# A nanobody against an ABM domain protein from Cupriavidus

Target, an ABM domain-containing protein from Cupriavidus: MIKEIAQITIKPGMDKQFEHGVSQATPLFLRSHGCHGVQLFRSIEQPDQYTLVVDWETVDDHMVLFRESPEFQQWRGLVAETFAAPPHVHHESKVL

Starting nanobody: EVQLVESGGGLVQPGGSLTLSCAASGSIGRIVEMAWYRQAPGKKRELVAGIREDGSAEYMDSVKGRFTISRDNAKNSVYLQMNSLRAEDTAVYYCAAIILKDGVFRRYWGQGTLVTVSS

Folding the sequences together gives this model.
């Protein structure tokens, strides 16, 4: 089990639209092979910045299967208008 | 604890109808989607139909026009009306729900109900 960590900056005034889009996208993530959980965090210090955390069985489930799926295009369709900049994405494993 | 309980499976002749029901119970937050999946022997589990909390629904191509998904948010329940059943619809049908619990959206599964379409 690994975590996708997506750091996302949102255009001014679009926070509700983004949060709604993420809620609508949870089925797209969770129907995808190897996806087990979705969380969204908002930065307190910089409220235009969010962290999306997605639980995957493997990095390839995210970077190959999901990224090449129709579900990824639908996800982008729900949220991409709100992005102020391209997301920064990396993967982490839990050690404790 | 989250539980999904299905009912309504059974044996039916080709061209027949069945209604599947599923209720979610336990310590539940927001339910974003309820859905039916099916798995035939030797096949992968596949989405049959899903319905979001606003009532918008989607269907796999082979069941469009024959199956109808509906949802009762007050009862945390989902239904699948299956009409014009065919042999290829034979499968174990699983209820699924995407539920917010402890700050995380996860998919939960029922135990499954067998639908057999046979003469």
């Amino acid at each position: 089990m690994i975590k996708e960590i997506a750091q996302i900056t949102i255009k001014p005034g679009m926070d509700k639209q983004f949060e709604h889009g993420v809620s609508q996208a949870t089925p797209l993530f969770l129907r995808s092979h190897g996806c087990h959980g979705v969380q969204l965090f908002r930065s307190i210090e910089q409220p235009d910045q969010y962290t999306l955390v997605v639980d995957w069985e493997t990095v390839d489930d995210h970077m190959v299967l999901f990224r090449e799926s129709p579900e990824f295009q639908q996800w982008r369709g729900l949220v991409a208008e709100t992005f102020a900049a391209p997301p920064h994405v990396h993967h982490e494993s839990k050690v404790l | 604890e989250v539980q999904l309980v299905e009912s309504g499976g059974g044996l039916v002749q080709p061209g027949g109808s069945l209604t599947l029901s599923c209720a979610a119970s336990g310590s539940i937050g927001r339910i974003v989607e309820m859905a039916w999946y099916r798995q035939a022997p030797g096949k992968k589990r596949e989405l049959v139909a899903g319905i979001r909390e606003d009532g918008s629904a989607e269907y796999m191509d082979s069941v469009k026009g024959r199956f109808t998904i509906s949802r009762d948010n007050a009862k945390n329940s989902v239904y699948l009306q299956m009409n014009s059943l065919r042999a290829e619809d034979t499968a174990v049908y699983y209820c699924a729900a995407i539920i917010l619990k402890d700050g995380v959206f996860r998919r939960y599964w029922g135990q499954g109900t067998l639908v057999t379409v046979s003469s």

The site combines a helical stretch of the target, from Ser23 to Arg31, with strand residues His36 to Gln39 and Asp55. The nanobody's CDR3 loop spans both. Its Ile98 rests on target Thr26, Pro27 and Leu30, its Val104 and Phe105 lie along the strand, and its Arg107 meets target Leu30 and Arg31. In CDR1, binder Arg30 hydrogen-bonds to target Ser23. Binder Glu33 (CDR1) and Glu58 (CDR2) form salt bridges with target Arg31.

All structures and binding outcomes here are computed, and none has been checked by experiment. Each round mutates the reference, the best design so far. Numbering is sequential along each chain and follows no antibody scheme.

## CDR2 and the target's Arg31

Round 1 makes Arg52→Trp + Glu58→Asp, and predicted binding is greatly reduced. In the reference, binder Arg52 sits near the like charge of target Arg31, while Glu58 pairs with it. The variant cannot be placed reliably on the target. The shorter aspartate may miss the salt bridge, or the tryptophan may be too bulky.

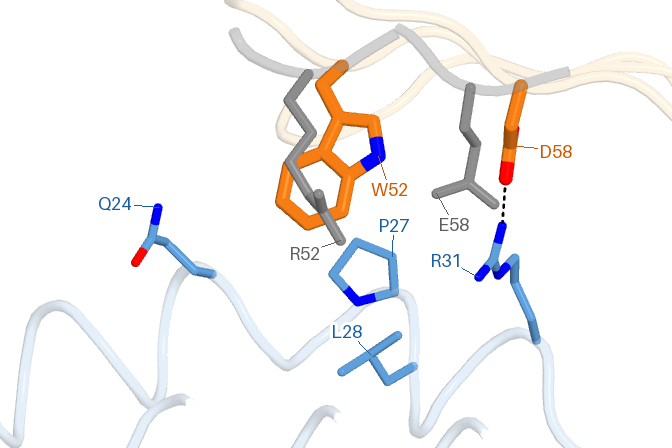
Arg52→Trp + Glu58→Asp, with old side chains in gray, new ones in orange, and target Gln24, Pro27, Leu28 and Arg31 in blue. In every panel, a dashed line is a polar contact in that particular model; the discussion ignores those that don't recur across predictions.

## CDR3 between helix and strand

In round 2, Arg106→Tyr is predicted to be strongly deleterious. The arginine only grazes target Leu30, His36 and Gly37, yet no dependable complex emerges with tyrosine. Such light contacts do not explain so large an effect.

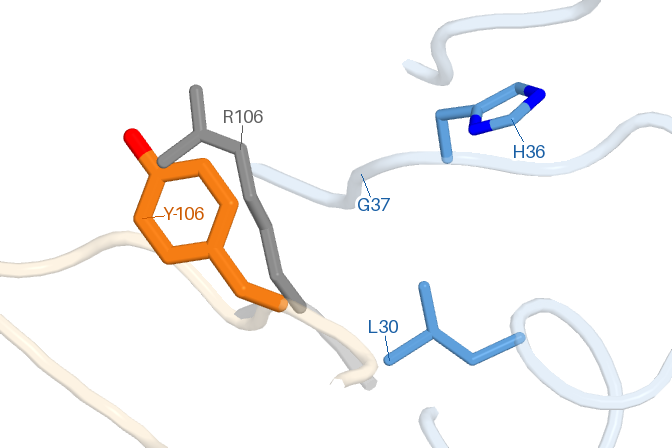
Arg106→Tyr beside target Leu30, His36 and Gly37.

Round 3 brings Arg30→Leu + Phe105→Glu, and the modelled interface deteriorates sharply, leaving the binder's position uncertain. Leucine cannot reproduce the arginine's hydrogen bond to target Ser23. Binder Phe105 lies against target Thr26 and makes a backbone-to-backbone hydrogen bond with target Val38. Glutamate there would probably have to shed water without finding a compensating charge.

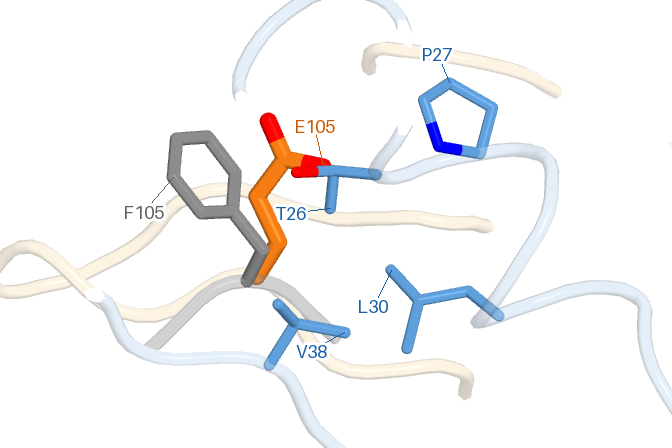
Phe105→Glu with target Thr26, Pro27, Leu30 and Val38.

Round 4 tests Phe105→Arg alone, which is expected to reduce affinity greatly. No reliable binding geometry is found, and here a single mutation is responsible. Arginine has the backbone groups needed to bond with target Val38, so the likely problem is the exchange of a ring packed against target Thr26 for a flexible, charged chain.

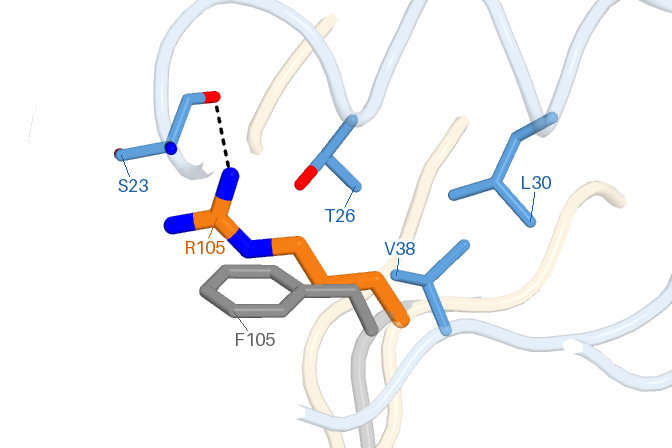
Phe105→Arg with target Ser23, Thr26, Leu30 and Val38.

In round 5, Phe105→Met + Arg107→Phe is predicted to diminish binding severely. Binder Arg107 lies against target Leu30 and Arg31 and hydrogen-bonds to the Leu30 backbone, a bond that a phenylalanine side chain cannot make. Methionine keeps position 105 nonpolar but lacks a flat ring. Either loss could matter, and the complex is too uncertain to show new contacts.

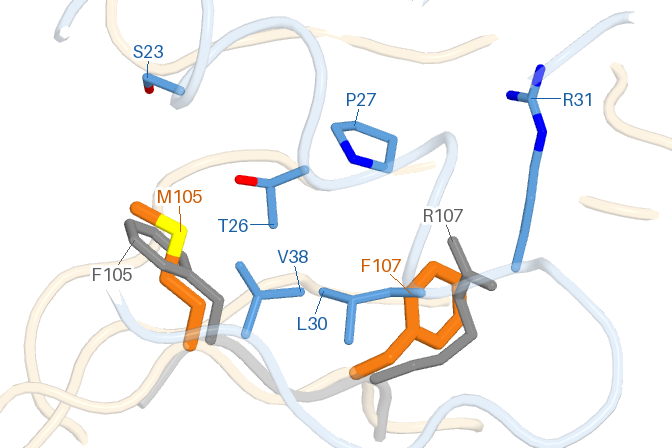
Phe105→Met + Arg107→Phe among target Ser23, Thr26, Pro27, Leu30, Arg31 and Val38.

With Val104→Tyr + Phe105→Ser in round 6, predicted binding is much reduced. Tyrosine keeps the valine's packing against target Gly37 and Gln39 and reaches target Asp55, adding a hydrogen bond. Serine preserves the backbone bond to target Val38, but neither it nor binder Ile98 now packs against target Thr26. The new polar contact apparently cannot repay the packing lost on the helix.

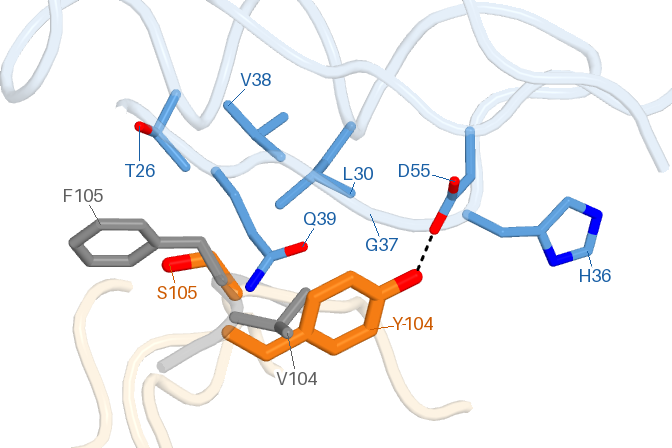
Val104→Tyr + Phe105→Ser with target Thr26, Leu30, His36, Gly37, Val38, Gln39 and Asp55.

Round 7, Val104→Leu + Phe105→Ile, is predicted to be highly deleterious. Both side chains remain hydrophobic, yet the nanobody has no well-defined placement. The original fit against target Gly37, Gln39 and Thr26 may depend on shape as well as nonpolar character.

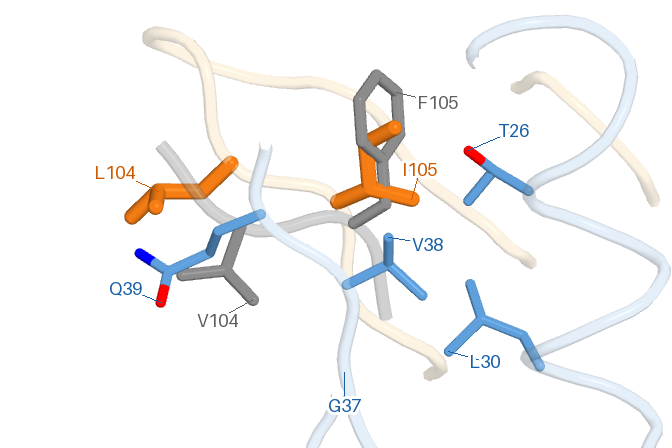
Val104→Leu + Phe105→Ile near target Thr26, Leu30, Gly37, Val38 and Gln39.

Round 8 combines Val104→Leu + Arg106→Tyr, and the modelled interface deteriorates badly. Leucine adds bulk where valine meets target Gly37 and Gln39, but no trustworthy structure shows its effect. Since Arg106→Tyr alone gives a similar result, the round says little about leucine.

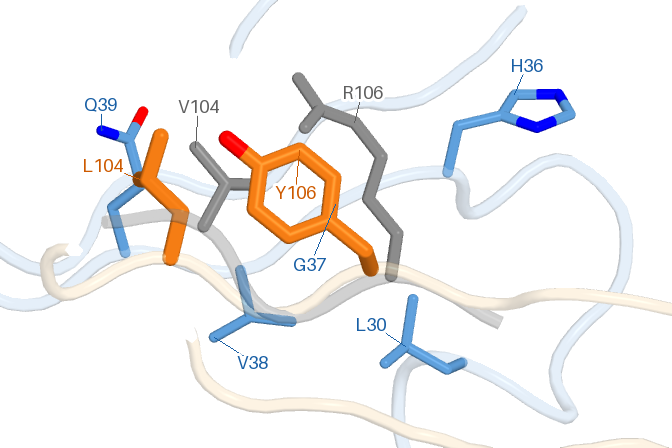
Val104→Leu + Arg106→Tyr, superimposed on the reference pose, with target Leu30, His36, Gly37, Val38 and Gln39.

## The helical face and its borders

In round 9, Glu33→His + Glu58→Tyr is expected to reduce affinity substantially. Both acidic partners of target Arg31 disappear, one of which, Glu33, also packs against target Pro27. The resulting complex is uncertain, but leaving target Arg31 without a countercharge beside binder Arg52 is a plausible cost.

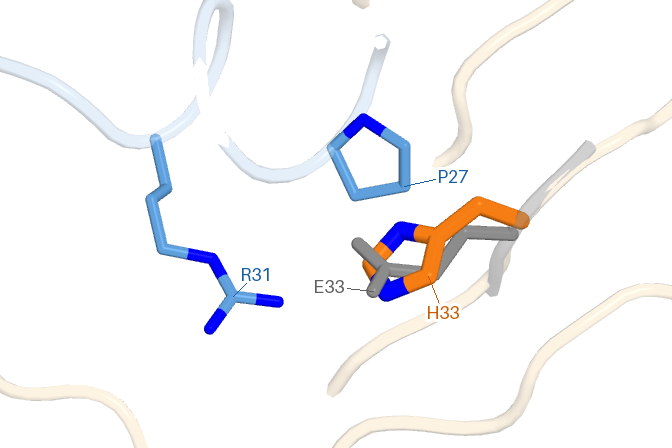
Glu33→His, superimposed on the reference pose, with target Pro27 and Arg31.

Round 10 introduces Ile98→Tyr + Val104→Arg, and predicted binding is sharply reduced. Tyrosine retains contact with target Pro27 and Leu30 but loses Thr26. Arginine keeps target Gln39, loses Gly37, and forms a salt bridge with Asp55 while approaching the target's positive Lys3. Elsewhere, binder Arg30 loses its hydrogen bond, and binder Arg52 is no longer close to target Arg31. Poorer packing and the new repulsion may outweigh the added ion pair.

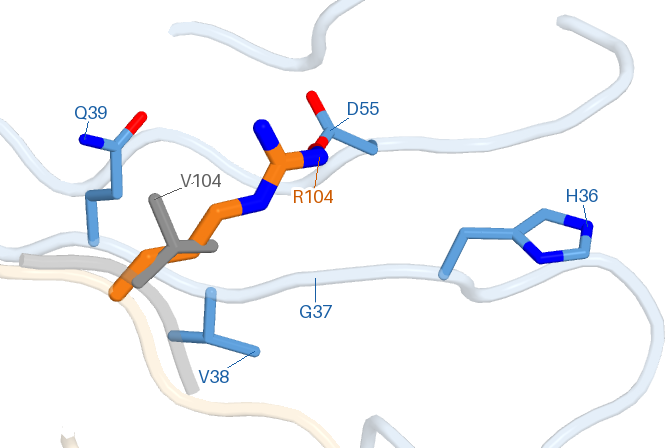
Val104→Arg with target His36, Gly37, Val38, Gln39 and Asp55.

Round 11, Arg30→Ile + Val32→Ile, is predicted to diminish binding. Binder position 30 gives up its hydrogen bond to target Ser23 and finds no lasting replacement. Valine at 32 brushes target Ser23, Thr26 and Pro27, whereas isoleucine brushes only Thr26. Binder Ile98 also loses its packing against that threonine, which may contribute.

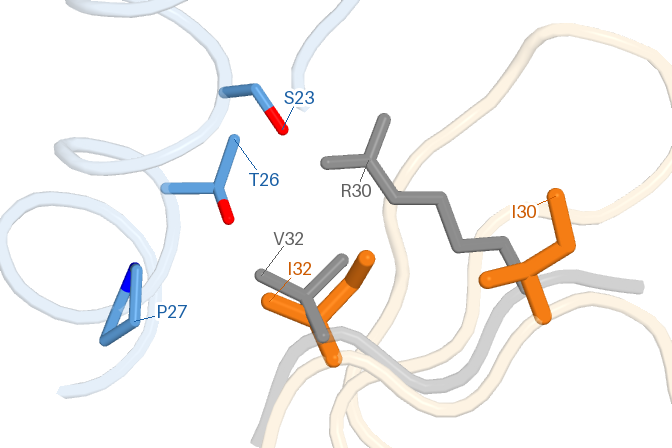
Arg30→Ile + Val32→Ile beside target Ser23, Thr26 and Pro27.

Round 12 makes Arg30→Asn + Glu33→Tyr, and predicted binding is improved, so this variant becomes the reference. Asparagine has no persistent target contact, and tyrosine keeps the packing against target Pro27 while giving up the salt bridge to Arg31. The gains appear elsewhere. Binder Arg52 leaves the vicinity of target Arg31 and hydrogen-bonds to the backbone of target Gln24, and binder Arg106 bonds to the backbone of target His36. These adjustments may explain the result, though neither mutation can be credited alone.

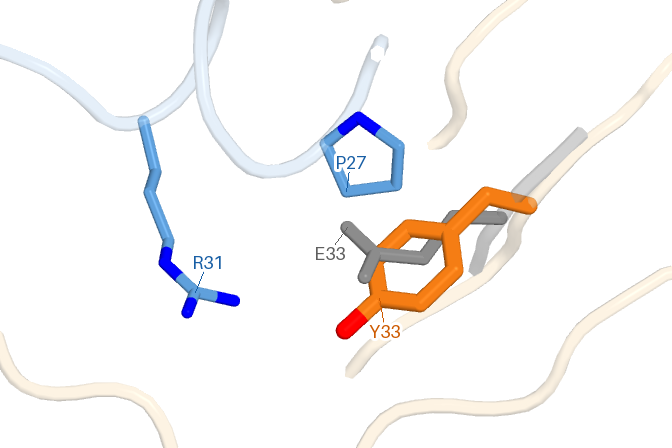
Glu33→Tyr beside target Pro27 and Arg31.

With Asp54→Leu + Glu58→Asp in round 13, the modelled interface deteriorates markedly. Binder position 54 has no stable target contact before or after, while position 58 loses the remaining salt bridge to target Arg31. Aspartate has glutamate's charge but is one methylene shorter, so inadequate reach is a likely cause, consistent with round 1. An effect of leucine on CDR2 itself cannot be excluded.

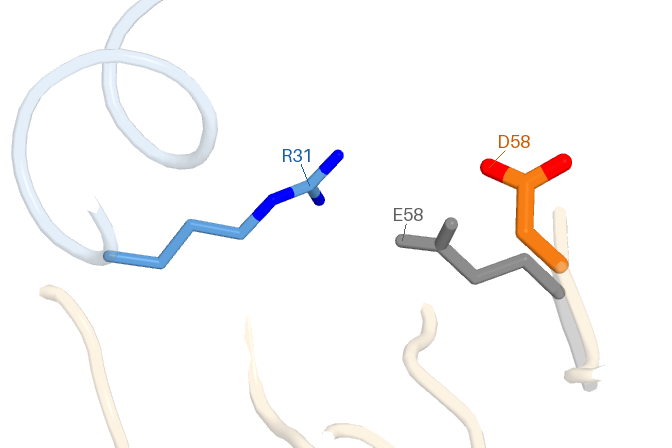
Glu58→Asp with target Arg31.

In round 14, Asp54→Gln + Ile98→Tyr is predicted to be strongly deleterious, and no credible pose emerges. Of the original residues, only Ile98 engages the target, at Thr26, Pro27 and Leu30. Together with round 10, this suggests that tyrosine fits the patch poorly, although it is accompanied by another mutation both times.

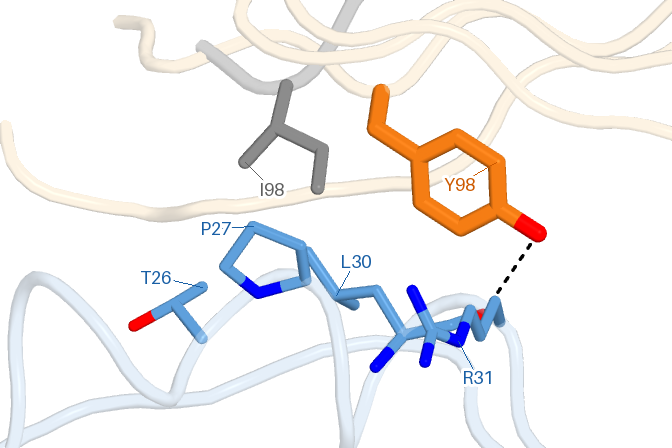
Ile98→Tyr with target Thr26, Pro27, Leu30 and Arg31.

Round 15 tests Val32→Asn, which is expected to enhance affinity and is carried into the reference. Where valine only skims target Thr26, asparagine hydrogen-bonds to the side chains of target Ser23 and Thr26 and to the Ser23 backbone. Binder Val104 also regains packing against target Gly37. A small amide can both donate and accept hydrogen bonds, which probably suits these hydroxyl groups better than valine or isoleucine does.

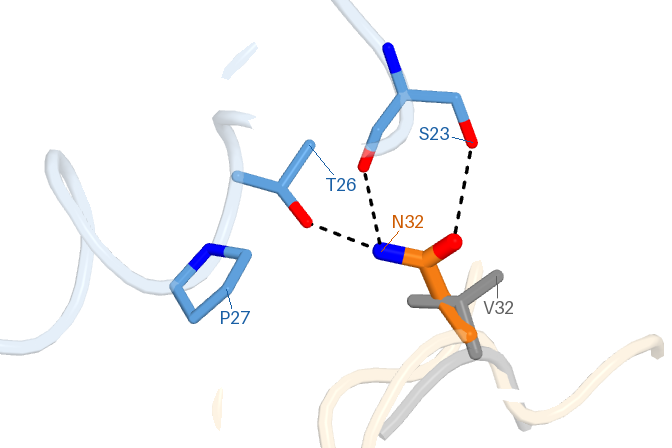
Val32→Asn beside target Ser23, Thr26 and Pro27.

Round 16, Ile28→Val + Arg52→Met, is predicted to boost binding, and both mutations enter the reference. Neither residue at binder position 28 holds a contact with the target. Methionine gives up the arginine's hydrogen bond to the target Gln24 backbone, but still packs against that residue and adds target Pro27. A flexible nonpolar chain plausibly suits the proline ring, though an indirect contribution from Val28 remains possible.

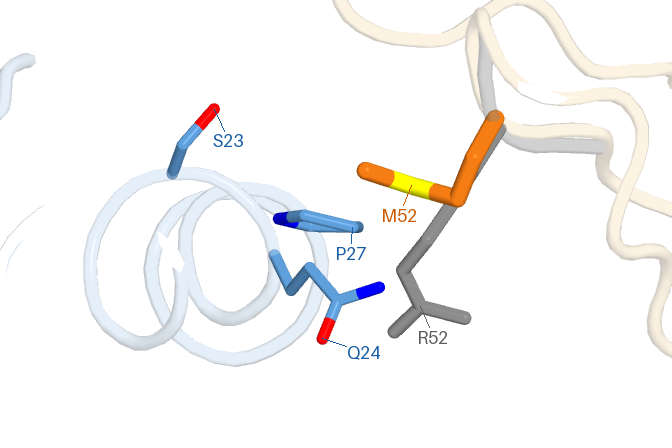
Arg52→Met with target Ser23, Gln24 and Pro27.

## CDR3 and the target backbone

Round 17 brings Phe105→Val + Arg107→Gln, and predicted binding is greatly reduced. In the reference, Phe105 packs against target Thr26 and Val38, and Arg107 both packs against target Leu30 and bonds to its backbone. The shorter replacements may not span these distances, but the variant's placement is too doubtful to tell.

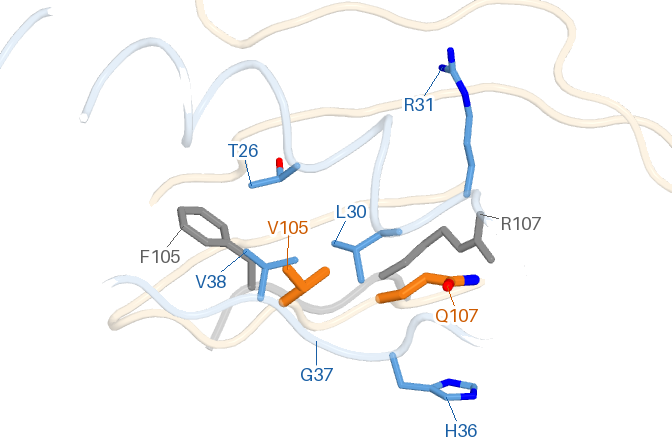
Phe105→Val + Arg107→Gln, superimposed on the reference pose, with target Thr26, Leu30, Arg31, His36, Gly37 and Val38.

In round 18, Arg106→Tyr is expected to reduce affinity. The arginine's hydrogen bond to the backbone of target His36 gives way to glancing contacts with target Leu30 and His36. That loss probably contributes, but round 2 disfavors the same mutation in a design without the bond, so arginine may also support the loop in another way.

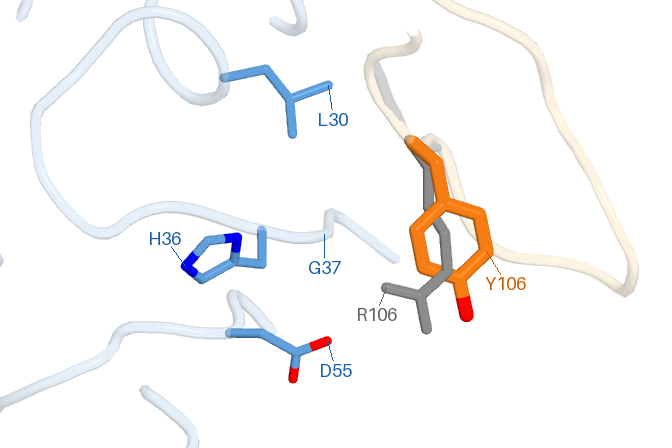
Arg106→Tyr with target Leu30, His36, Gly37 and Asp55.

## The interface as a whole

The best design is the reference from round 16, carrying Ile28→Val + Arg30→Asn + Val32→Asn + Glu33→Tyr + Arg52→Met. Its predicted binding is greatly improved over the start, and its interface is modelled with confidence.

Final nanobody: EVQLVESGGGLVQPGGSLTLSCAASGSVGNINYMAWYRQAPGKKRELVAGIMEDGSAEYMDSVKGRFTISRDNAKNSVYLQMNSLRAEDTAVYYCAAIILKDGVFRRYWGQGTLVTVSS

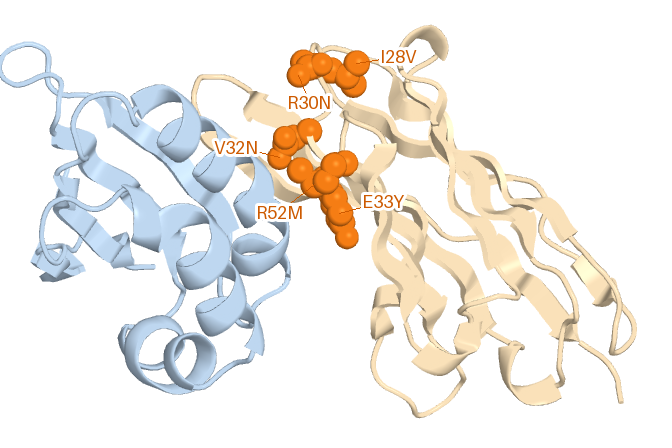
The whole final complex, with the target pale blue, the binder pale orange, and side chains that differ from the start as orange spheres.

The predictions favor a binder whose CDR3 holds helix and strand together. This means a branched aliphatic Ile98 on target Thr26, Pro27 and Leu30, a compact Val104 on target Gly37 and Gln39, and an aromatic Phe105 that packs against target Thr26 and Val38 while pairing with the strand backbone. Binder Arg106 and Arg107 supply long hydrogen-bond donors to the backbone at target His36 and Leu30.

Along the helix, the favored chemistry follows the target surface: a small amide at binder position 32 for target Ser23 and Thr26, tyrosine at 33 and methionine at 52 around target Pro27, and glutamate at 58 to reach target Arg31. Of these, only the asparagine is supported by an isolated mutation.

The predictions argue against replacing binder Phe105, placing tyrosine at 98 or 106, and shortening or removing the acid at 58, although much of this evidence comes from paired mutations. They also disfavor designs that gain polar contacts with target Asp55 while losing packing against target Thr26.